# Designing an antibody Fv against a DUF982 domain-containing protein

The target is a DUF982 domain-containing protein from the Rhizobium/Agrobacterium group: MSGGQKMISSSAREDIVQWRVPVAIRIGYGPIELVQGPAEACRYLADRWPFVGGTYHDLAESRCRAAMYRRASVEEARNIFISAAQEACLLD

The starting Fv, numbered sequentially along each chain: VH: QVQLQQSGAEVMKPGASVKISCKGTGYNVLKRFMEWVKQRPGHGLERIGEIFLKTGYTNYNEKFRGKATFTADKSSKTAYMQLSSLTSEDSAVYYCARQDDYNFAMDYWGQGTSVTVSS VL: DVLMTQTPLSLPVSLGDQASISCRSSQSFVYEDGEEFLEWYLQKPGQSPKLLIYKVSNLFSGVPDRFSGSGSGTDFTLKISRVEAEDLGVYYCFQMPGESSTFGGGTKLEIK

Co-folded model of the target and the binder:
Amino acid sequence: MSGGQKMISSSAREDIVQWRVPVAIRIGYGPIELVQGPAEACRYLADRWPFVGGTYHDLAESRCRAAMYRRASVEEARNIFISAAQEACLLD
Amino acid sequence: QVQLQQSGAEVMKPGASVKISCKGTGYNVLKRFMEWVKQRPGHGLERIGEIFLKTGYTNYNEKFRGKATFTADKSSKTAYMQLSSLTSEDSAVYYCARQDDYNFAMDYWGQGTSVTVSS
Amino acid sequence: DVLMTQTPLSLPVSLGDQASISCRSSQSFVYEDGEEFLEWYLQKPGQSPKLLIYKVSNLFSGVPDRFSGSGSGTDFTLKISRVEAEDLGVYYCFQMPGESSTFGGGTKLEIK
Repeated sequence: MSGGQKMISSSAREDIVQWRVPVAIRIGYGPIELVQGPAEACRYLADRWPFVGGTYHDLAESRCRAAMYRRASVEEARNIFISAAQEACLLD
Repeated sequence: QVQLQQSGAEVMKPGASVKISCKGTGYNVLKRFMEWVKQRPGHGLERIGEIFLKTGYTNYNEKFRGKATFTADKSSKTAYMQLSSLTSEDSAVYYCARQDDYNFAMDYWGQGTSVTVSS
Repeated sequence: DVLMTQTPLSLPVSLGDQASISCRSSQSFVYEDGEEFLEWYLQKPGQSPKLLIYKVSNLFSGVPDRFSGSGSGTDFTLKISRVEAEDLGVYYCFQMPGESSTFGGGTKLEIK
């Protein structure tokens, strides 16, 4: 992490959080979609998820939101998102 | 009225284990992280880690890995922290606190549980 | 790990004075949406810590408007415009980047 606001420029978004390996999901009969990081994962969990109230859905929303701001482990948030996707039968 | 109620003070011998509790009321306890914080006299505050009660998911500050173990009872909406292999450095007041889902701050705190380790 | 340094360690005041407490972090995070996450907590004698300010400058519910937070990057300030007796205690700043978390060492606000 670079220090201070002067280390983060408009052309360099080094604090934009992405996973080393995207998570592949399929919603319904749609195409395979690659989820690149916790911010994108939050949008899927909020807007594209097939049901509400799953056990891992709540945890994934919490951890991906925190991971966007590095308040939680970025790669652990990925693991939790995978658990939510498995719960929703979206991994394939 | 969000409340976090902790168990009472404990006096323990070195080498023993102790388990303290934190029960949440007045909010959806299962859908929030509960944080644990240590305060030794003269040493300020140290975050130990957190538990998500609905799943039992835990995250520990590395300093406390192997020392602290979090568990939860979903039906009673109670989180537990066990401290193992107690030493005098574990003598402290231990707090639980609720983490807000959006701003991540510890917005409501328990009253604290004093643990005293003496020979 | 993020190191949080608070100054002063002790701040003696008279009631009605303005007070200013500094928190400096060893590392800065400014996220894409401009958000910064820095909290201030007050622990009054014999009590649990209480949240005063979240996200640098937002007053928590029930906190009097004589408190204000400011700063960005690595330098943050808590100000009390007119100190009252109930404001006495130890003030802590806090950030939790990733799995690391750090409270500042605390600043004791006390009567001269």

Every structure and binding outcome here comes from calculation, and nothing was measured.

## CDR-H2, CDR-L3 and their neighbors

What happens when VH E50->P, VH Q99->A and VL G98->S are combined?

Prediction: The mutant is strongly disfavored by the calculation, so the starting Fv remains the template, the best design so far. There, VH E50 forms a salt bridge with target R63, VH Q99 grazes that arginine, and VL G98 hydrogen-bonds to target R70, backbone to backbone. Proline cannot supply the salt bridge, but the mutant has no reliable docking geometry and no single replacement can be blamed.

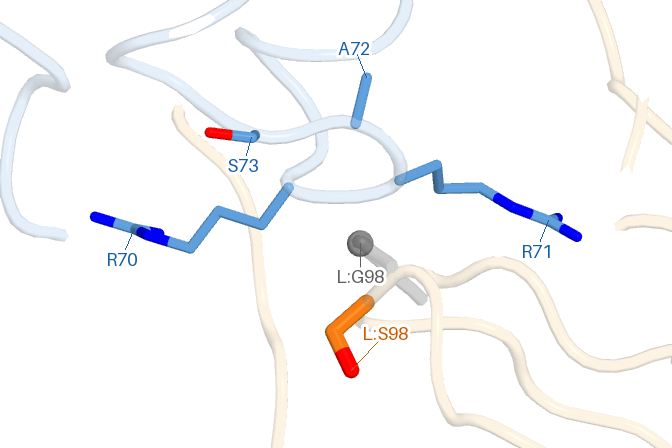
VL G98->S near target R70, R71, A72 and S73, with the old side chain gray, the new one orange and the target blue. These views use one predicted model apiece and draw its polar contacts as dashes; the description keeps to bonds found in a majority of the models.

How does the Fv respond to VH Y57->R, VL F29->L and VL E99->D?

Prediction: Predicted affinity falls, and the binding mode becomes uncertain. VH Y57 in CDR-H2 lies against target L59, R63, E76 and I80, VL E99 touches target S73, and VL F29 has no lasting contact. Arginine may suit the partly hydrophobic patch less well than tyrosine.

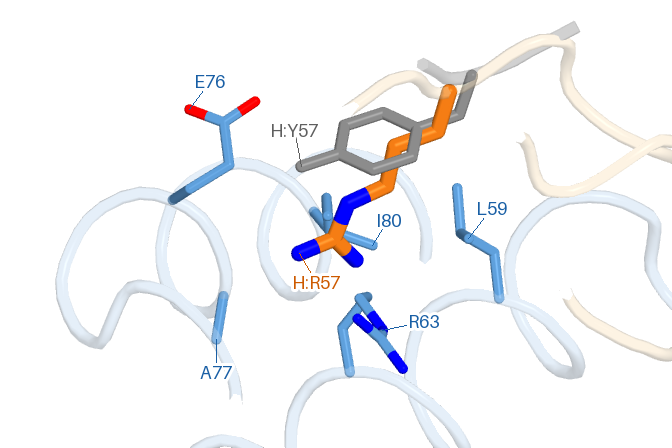
VH Y57->R, overlaid on the template's pose, near target L59, R63, E76 and I80.

What about VL D33->N, M96->G and G98->E?

Prediction: The set is predicted to be neutral and is not kept. In CDR-L1, N33 loses the aspartate's hydrogen bond and packing with target Y69. In CDR-L3, G96 loses a backbone hydrogen bond to target R71, while E98 switches its backbone bond from target R70 to R71 and touches A72. Gains and losses may cancel.

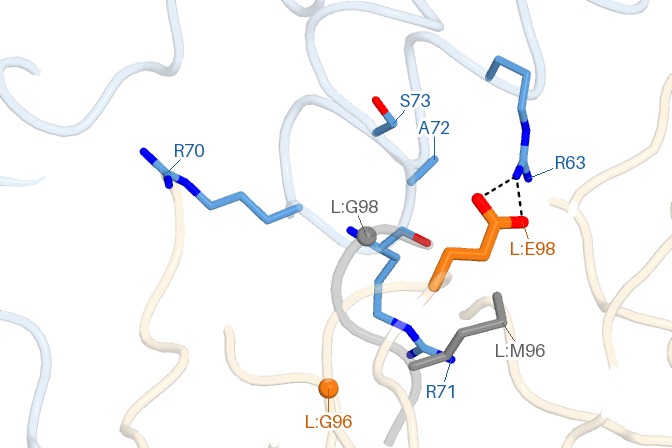
VL G98->E and M96->G near target R70, R71 and A72.

And VL D33->N, M96->S and G98->E?

Prediction: This set is predicted to be beneficial and becomes the template. VL S96 keeps the backbone bond to target R71 and adds packing and a second hydrogen bond. VL E98 keeps the backbone bond to target R70, adds a salt bridge to it and packs against R70 and A72. VL N33 touches target Y69 without hydrogen-bonding. Only position 96 differs from the previous mutant, so serine is favored over glycine here, probably because its hydroxyl engages the arginine.

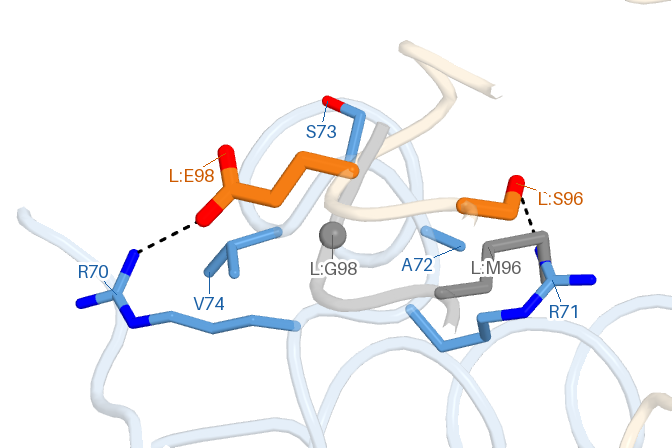
VL G98->E and M96->S beside target R70, R71 and A72.

## CDR-H3 and the target helix

What does VH D101->N do?

Prediction: Predicted affinity falls sharply. Asparagine keeps the backbone hydrogen bond to target R65 but loses the salt bridge. VH F104 also loses its backbone bond to target R71, while VL Y31 gains a bond to the backbone of target Y69. These changes do not establish why the drop is so large.

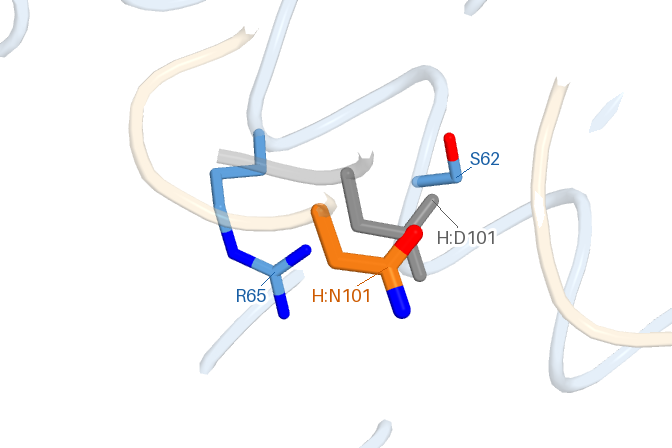
VH D101->N beside target S62 and R65.

How does VH F104->Q fare?

Prediction: It is predicted to be deleterious. The phenylalanine spans target R65, A66, Y69 and R71, whereas glutamine retains only the last three. Backbone bonds from VH D101 to target R65 and from VL S96 to target R71 also disappear. A broad ring probably fills this site better than a flexible amide.

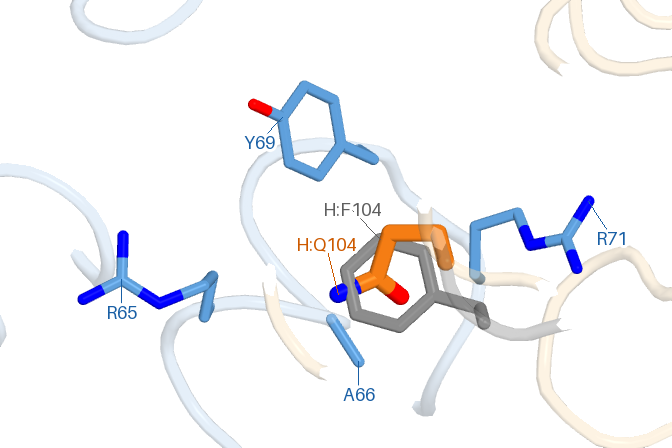
VH F104->Q among target R65, A66, Y69 and R71.

What follows from pairing VH D101->K with VL E35->I?

Prediction: Predicted affinity rises, and both replacements enter the template. VH K101 keeps the backbone bond to target R65 and trades the salt bridge for packing, despite the like charges. VL I35 contacts target Y69, as the glutamate did. Added nonpolar contact may help at either site, but neither replacement is isolated. Evidently the R65 salt bridge is dispensable in this combination.

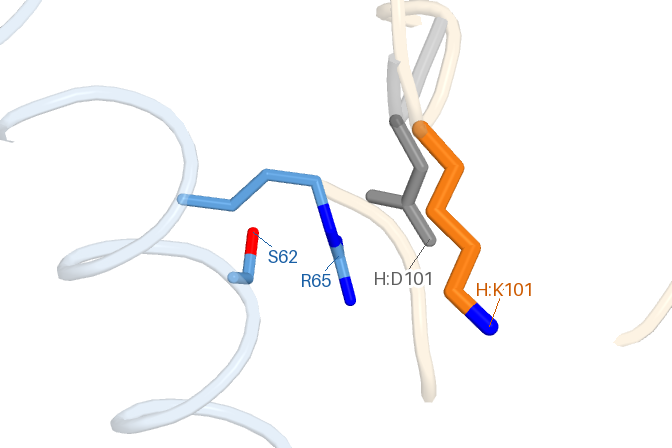
VH D101->K beside target S62 and R65.

## CDR-H2 and the light-chain loops

What is the effect of VH K54->E with VL E98->Y?

Prediction: The calculation shows no clear preference, so the template stays. VH E54 gives up a salt bridge to target D58 and a bond to the backbone of target G53, touching target T55 and sitting near D58's like charge. VL Y98 loses the salt bridge to target R70 but keeps the backbone bond and covers R71, A72 and S73. The pose moves, and the broader packing may offset the poorer charge pairing.

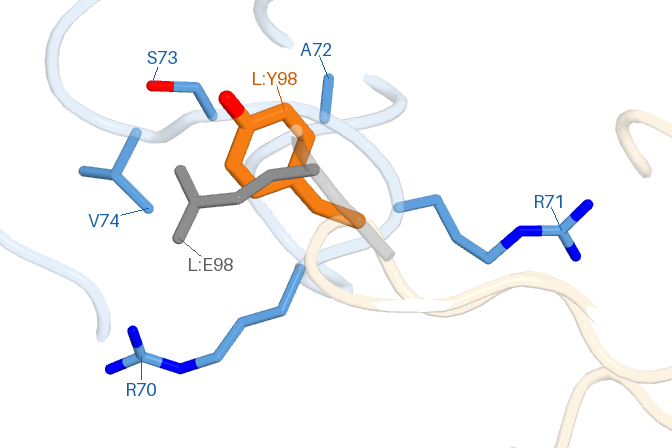
VL E98->Y along target R70, R71, A72 and S73.

Does VL E32->D make a difference?

Prediction: Predicted affinity holds level, and the replacement is not adopted. The shorter acid still touches target I16 but loses a salt bridge to target R70, suggesting that this bridge contributes little.

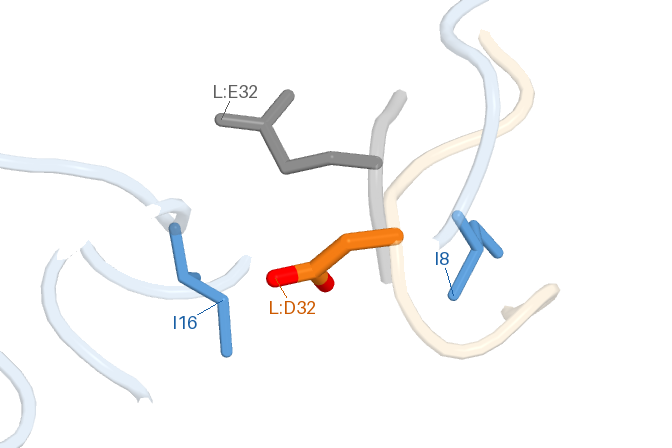
VL E32->D near target I8 and I16, with the old binder overlaid on the new pose.

What if VH F52->G accompanies VH Y57->W?

Prediction: The pair is predicted to be strongly deleterious, and the Fv cannot be placed with confidence. In the template, VH F52 rests on target D58 and L59, while VH Y57 packs against target L59, E76 and I80 and hydrogen-bonds to E76. Glycine removes one ring and tryptophan lacks the other's hydroxyl, so either could be responsible.

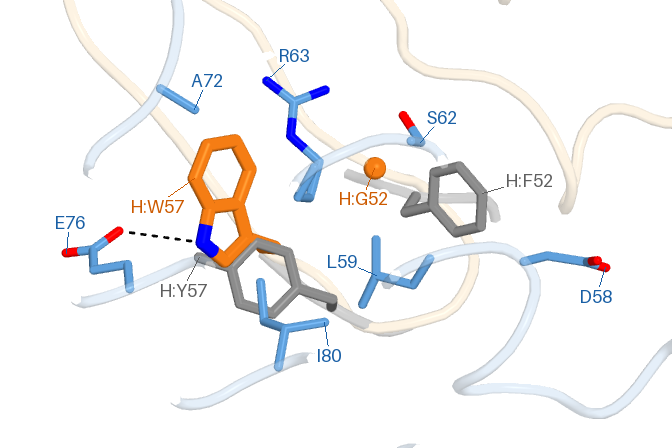
VH Y57->W and F52->G near target D58, L59, E76 and I80.

How is VL N33->L received?

Prediction: It is predicted to be neutral, leaving asparagine in place. Both side chains lie against target Y69, and extra hydrophobicity appears to offer nothing here.

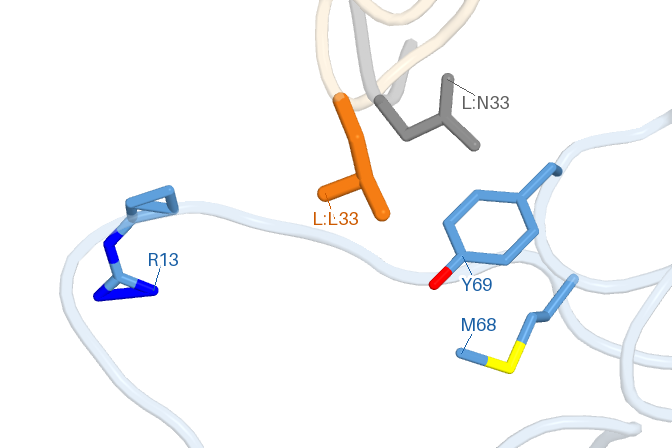
VL N33->L near target R13, M68 and Y69.

## Around target R71 and L59

What results from VH F104->D with VL I35->E?

Prediction: The calculation strongly disfavors the pair. VH D104 gains a salt bridge to target R71 but loses the backbone bond to it and the packing against R65 and A66. VL E35 only brushes target Y69. As the pose shifts, VL S96 loses packing and a hydrogen bond with target R71, and VH K54 loses its bridge to target D58. The new charge pair apparently cannot replace the lost contacts.

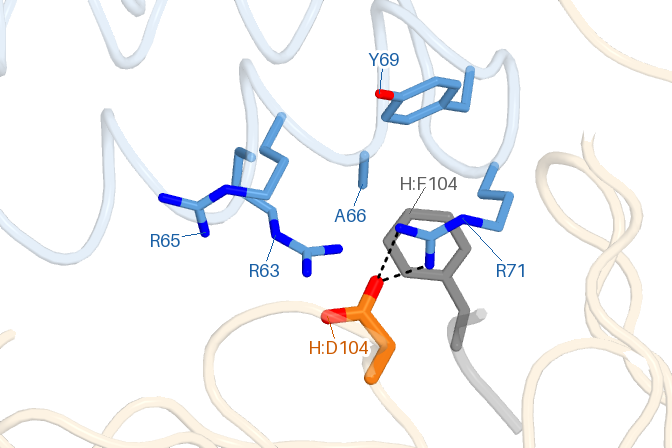
VH F104->D near target R65, A66, Y69 and R71.

How do VH F33->S, VL P97->L and VL E98->N act together?

Prediction: Predicted affinity drops steeply, with no dependable pose. In the template, VH F33 in CDR-H1 covers target L59 and R63, VL P97 skims target R70 and R71, and VL E98 pairs with R70 through both backbone and charge. Losing the ring is a plausible cause, though the three effects cannot be separated.

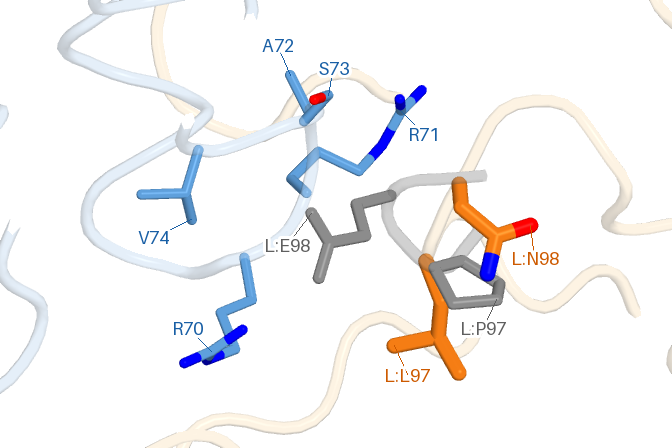
VL E98->N and P97->L, overlaid on the template's pose, near target R70, R71 and A72.

What does VL S101->H change?

Prediction: It is favored by the calculation and joins the template. Serine at this CDR-L3 position makes no persistent target contact, whereas histidine hydrogen-bonds to target R71. Its longer reach probably explains the gain.

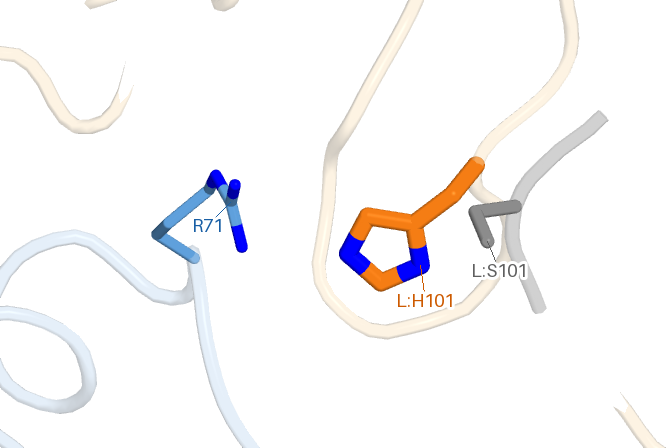
VL S101->H beside target R71.

What happens with VH F52->V?

Prediction: This replacement alone is predicted to be strongly deleterious and leaves the docking unresolved. Valine is hydrophobic but probably too short to cover target D58 and L59 as the ring does, which also fits the result for the glycine-containing mutant.

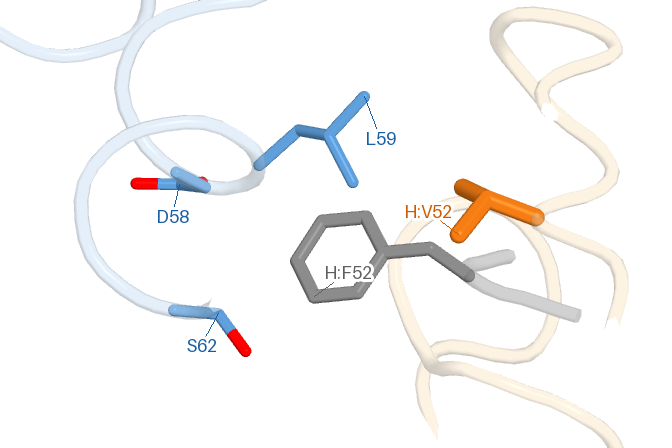
VH F52->V near target D58, L59 and S62.

What is the outcome of VL P97->N?

Prediction: Predicted affinity is essentially unchanged, and proline stays. Both residues only graze target R70 and R71, with asparagine also brushing A72. VL H101 gains a bond to the backbone of target R71, without evident benefit.

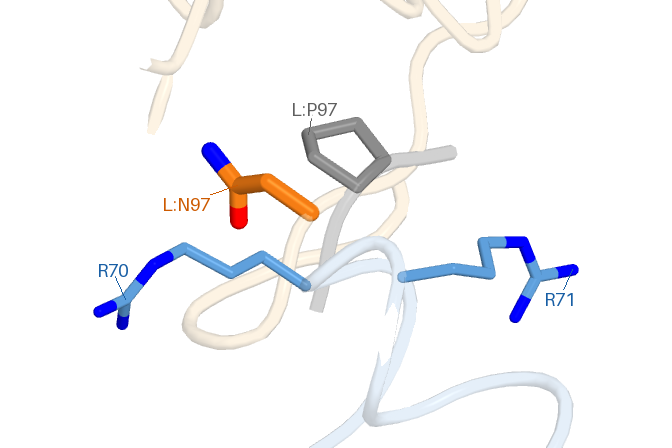
VL P97->N beside target R70 and R71.

How does the combination of VH T55->L, VH F104->V and VL E98->D fare?

Prediction: It is strongly disfavored by the calculation and set aside. VH L55 adds target Y56 to its contacts with target T55 and L59. VH V104, however, loses the ring's packing and the backbone bond to target R71, and VL D98 keeps only its backbone bond to target R70. The pose moves, and VL E39 replaces VH E35 as R71's salt-bridge partner. Lost packing is a likely cause, consistent with the other VH 104 mutants.

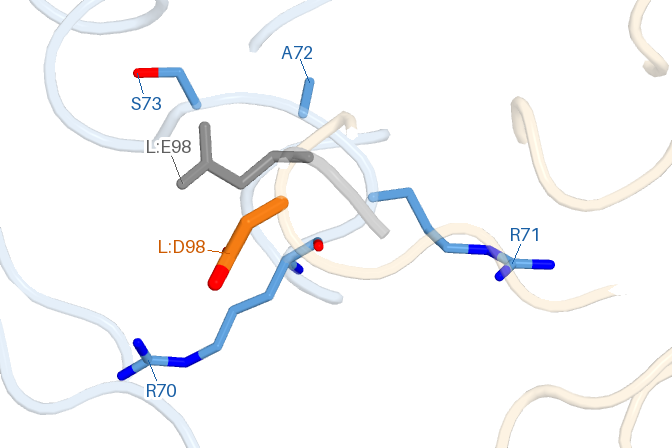
VL E98->D near target R70, R71, A72 and S73.

## The whole interface

The best design carries VH D101->K and VL D33->N, E35->I, M96->S, G98->E and S101->H. It is predicted to bind far better than the starting Fv, with a confidently modelled interface.

Its sequence is: VH: QVQLQQSGAEVMKPGASVKISCKGTGYNVLKRFMEWVKQRPGHGLERIGEIFLKTGYTNYNEKFRGKATFTADKSSKTAYMQLSSLTSEDSAVYYCARQDKYNFAMDYWGQGTSVTVSS VL: DVLMTQTPLSLPVSLGDQASISCRSSQSFVYENGIEFLEWYLQKPGQSPKLLIYKVSNLFSGVPDRFSGSGSGTDFTLKISRVEAEDLGVYYCFQSPEESHTFGGGTKLEIK

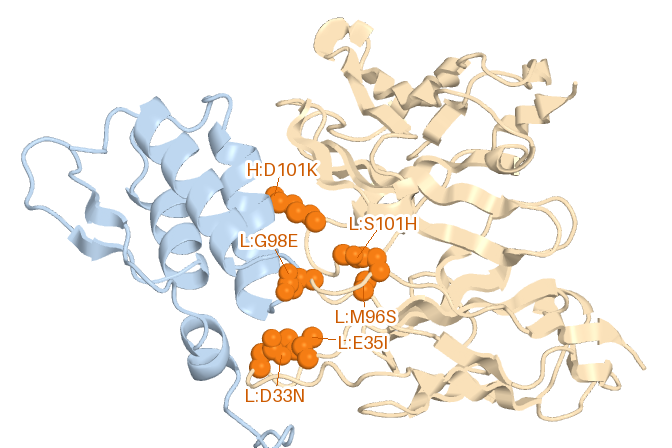
The final complex, with the target pale blue, the Fv pale orange and side chains that differ from the start as orange spheres.

The predictions favor aromatic cover over the target's helical face: VH F33, F52 and Y57 around target L59, and VH F104 across target R65, A66 and R71. The evidence is clearest for VH F52 and F104, each also replaced alone. VH E50 with target R63 and VH K31 with target D58 supply complementary charges, though neither is tested separately.

At the target loop, the predictions favor surrounding R71 with polar partners: a small hydroxyl at VL 96, histidine at VL 101 and the acid of VH E35. VL 98 appears to suit a side chain long enough to lie along target R70 to S73. VH K101 against target R65 and VL I35 against target Y69 are favored as a pair, while VL 32, 33 and 97 tolerate some variation.

The predictions argue against shrinking the aromatic side chains, trading their packing for a charge pair, or placing asparagine at VH 101.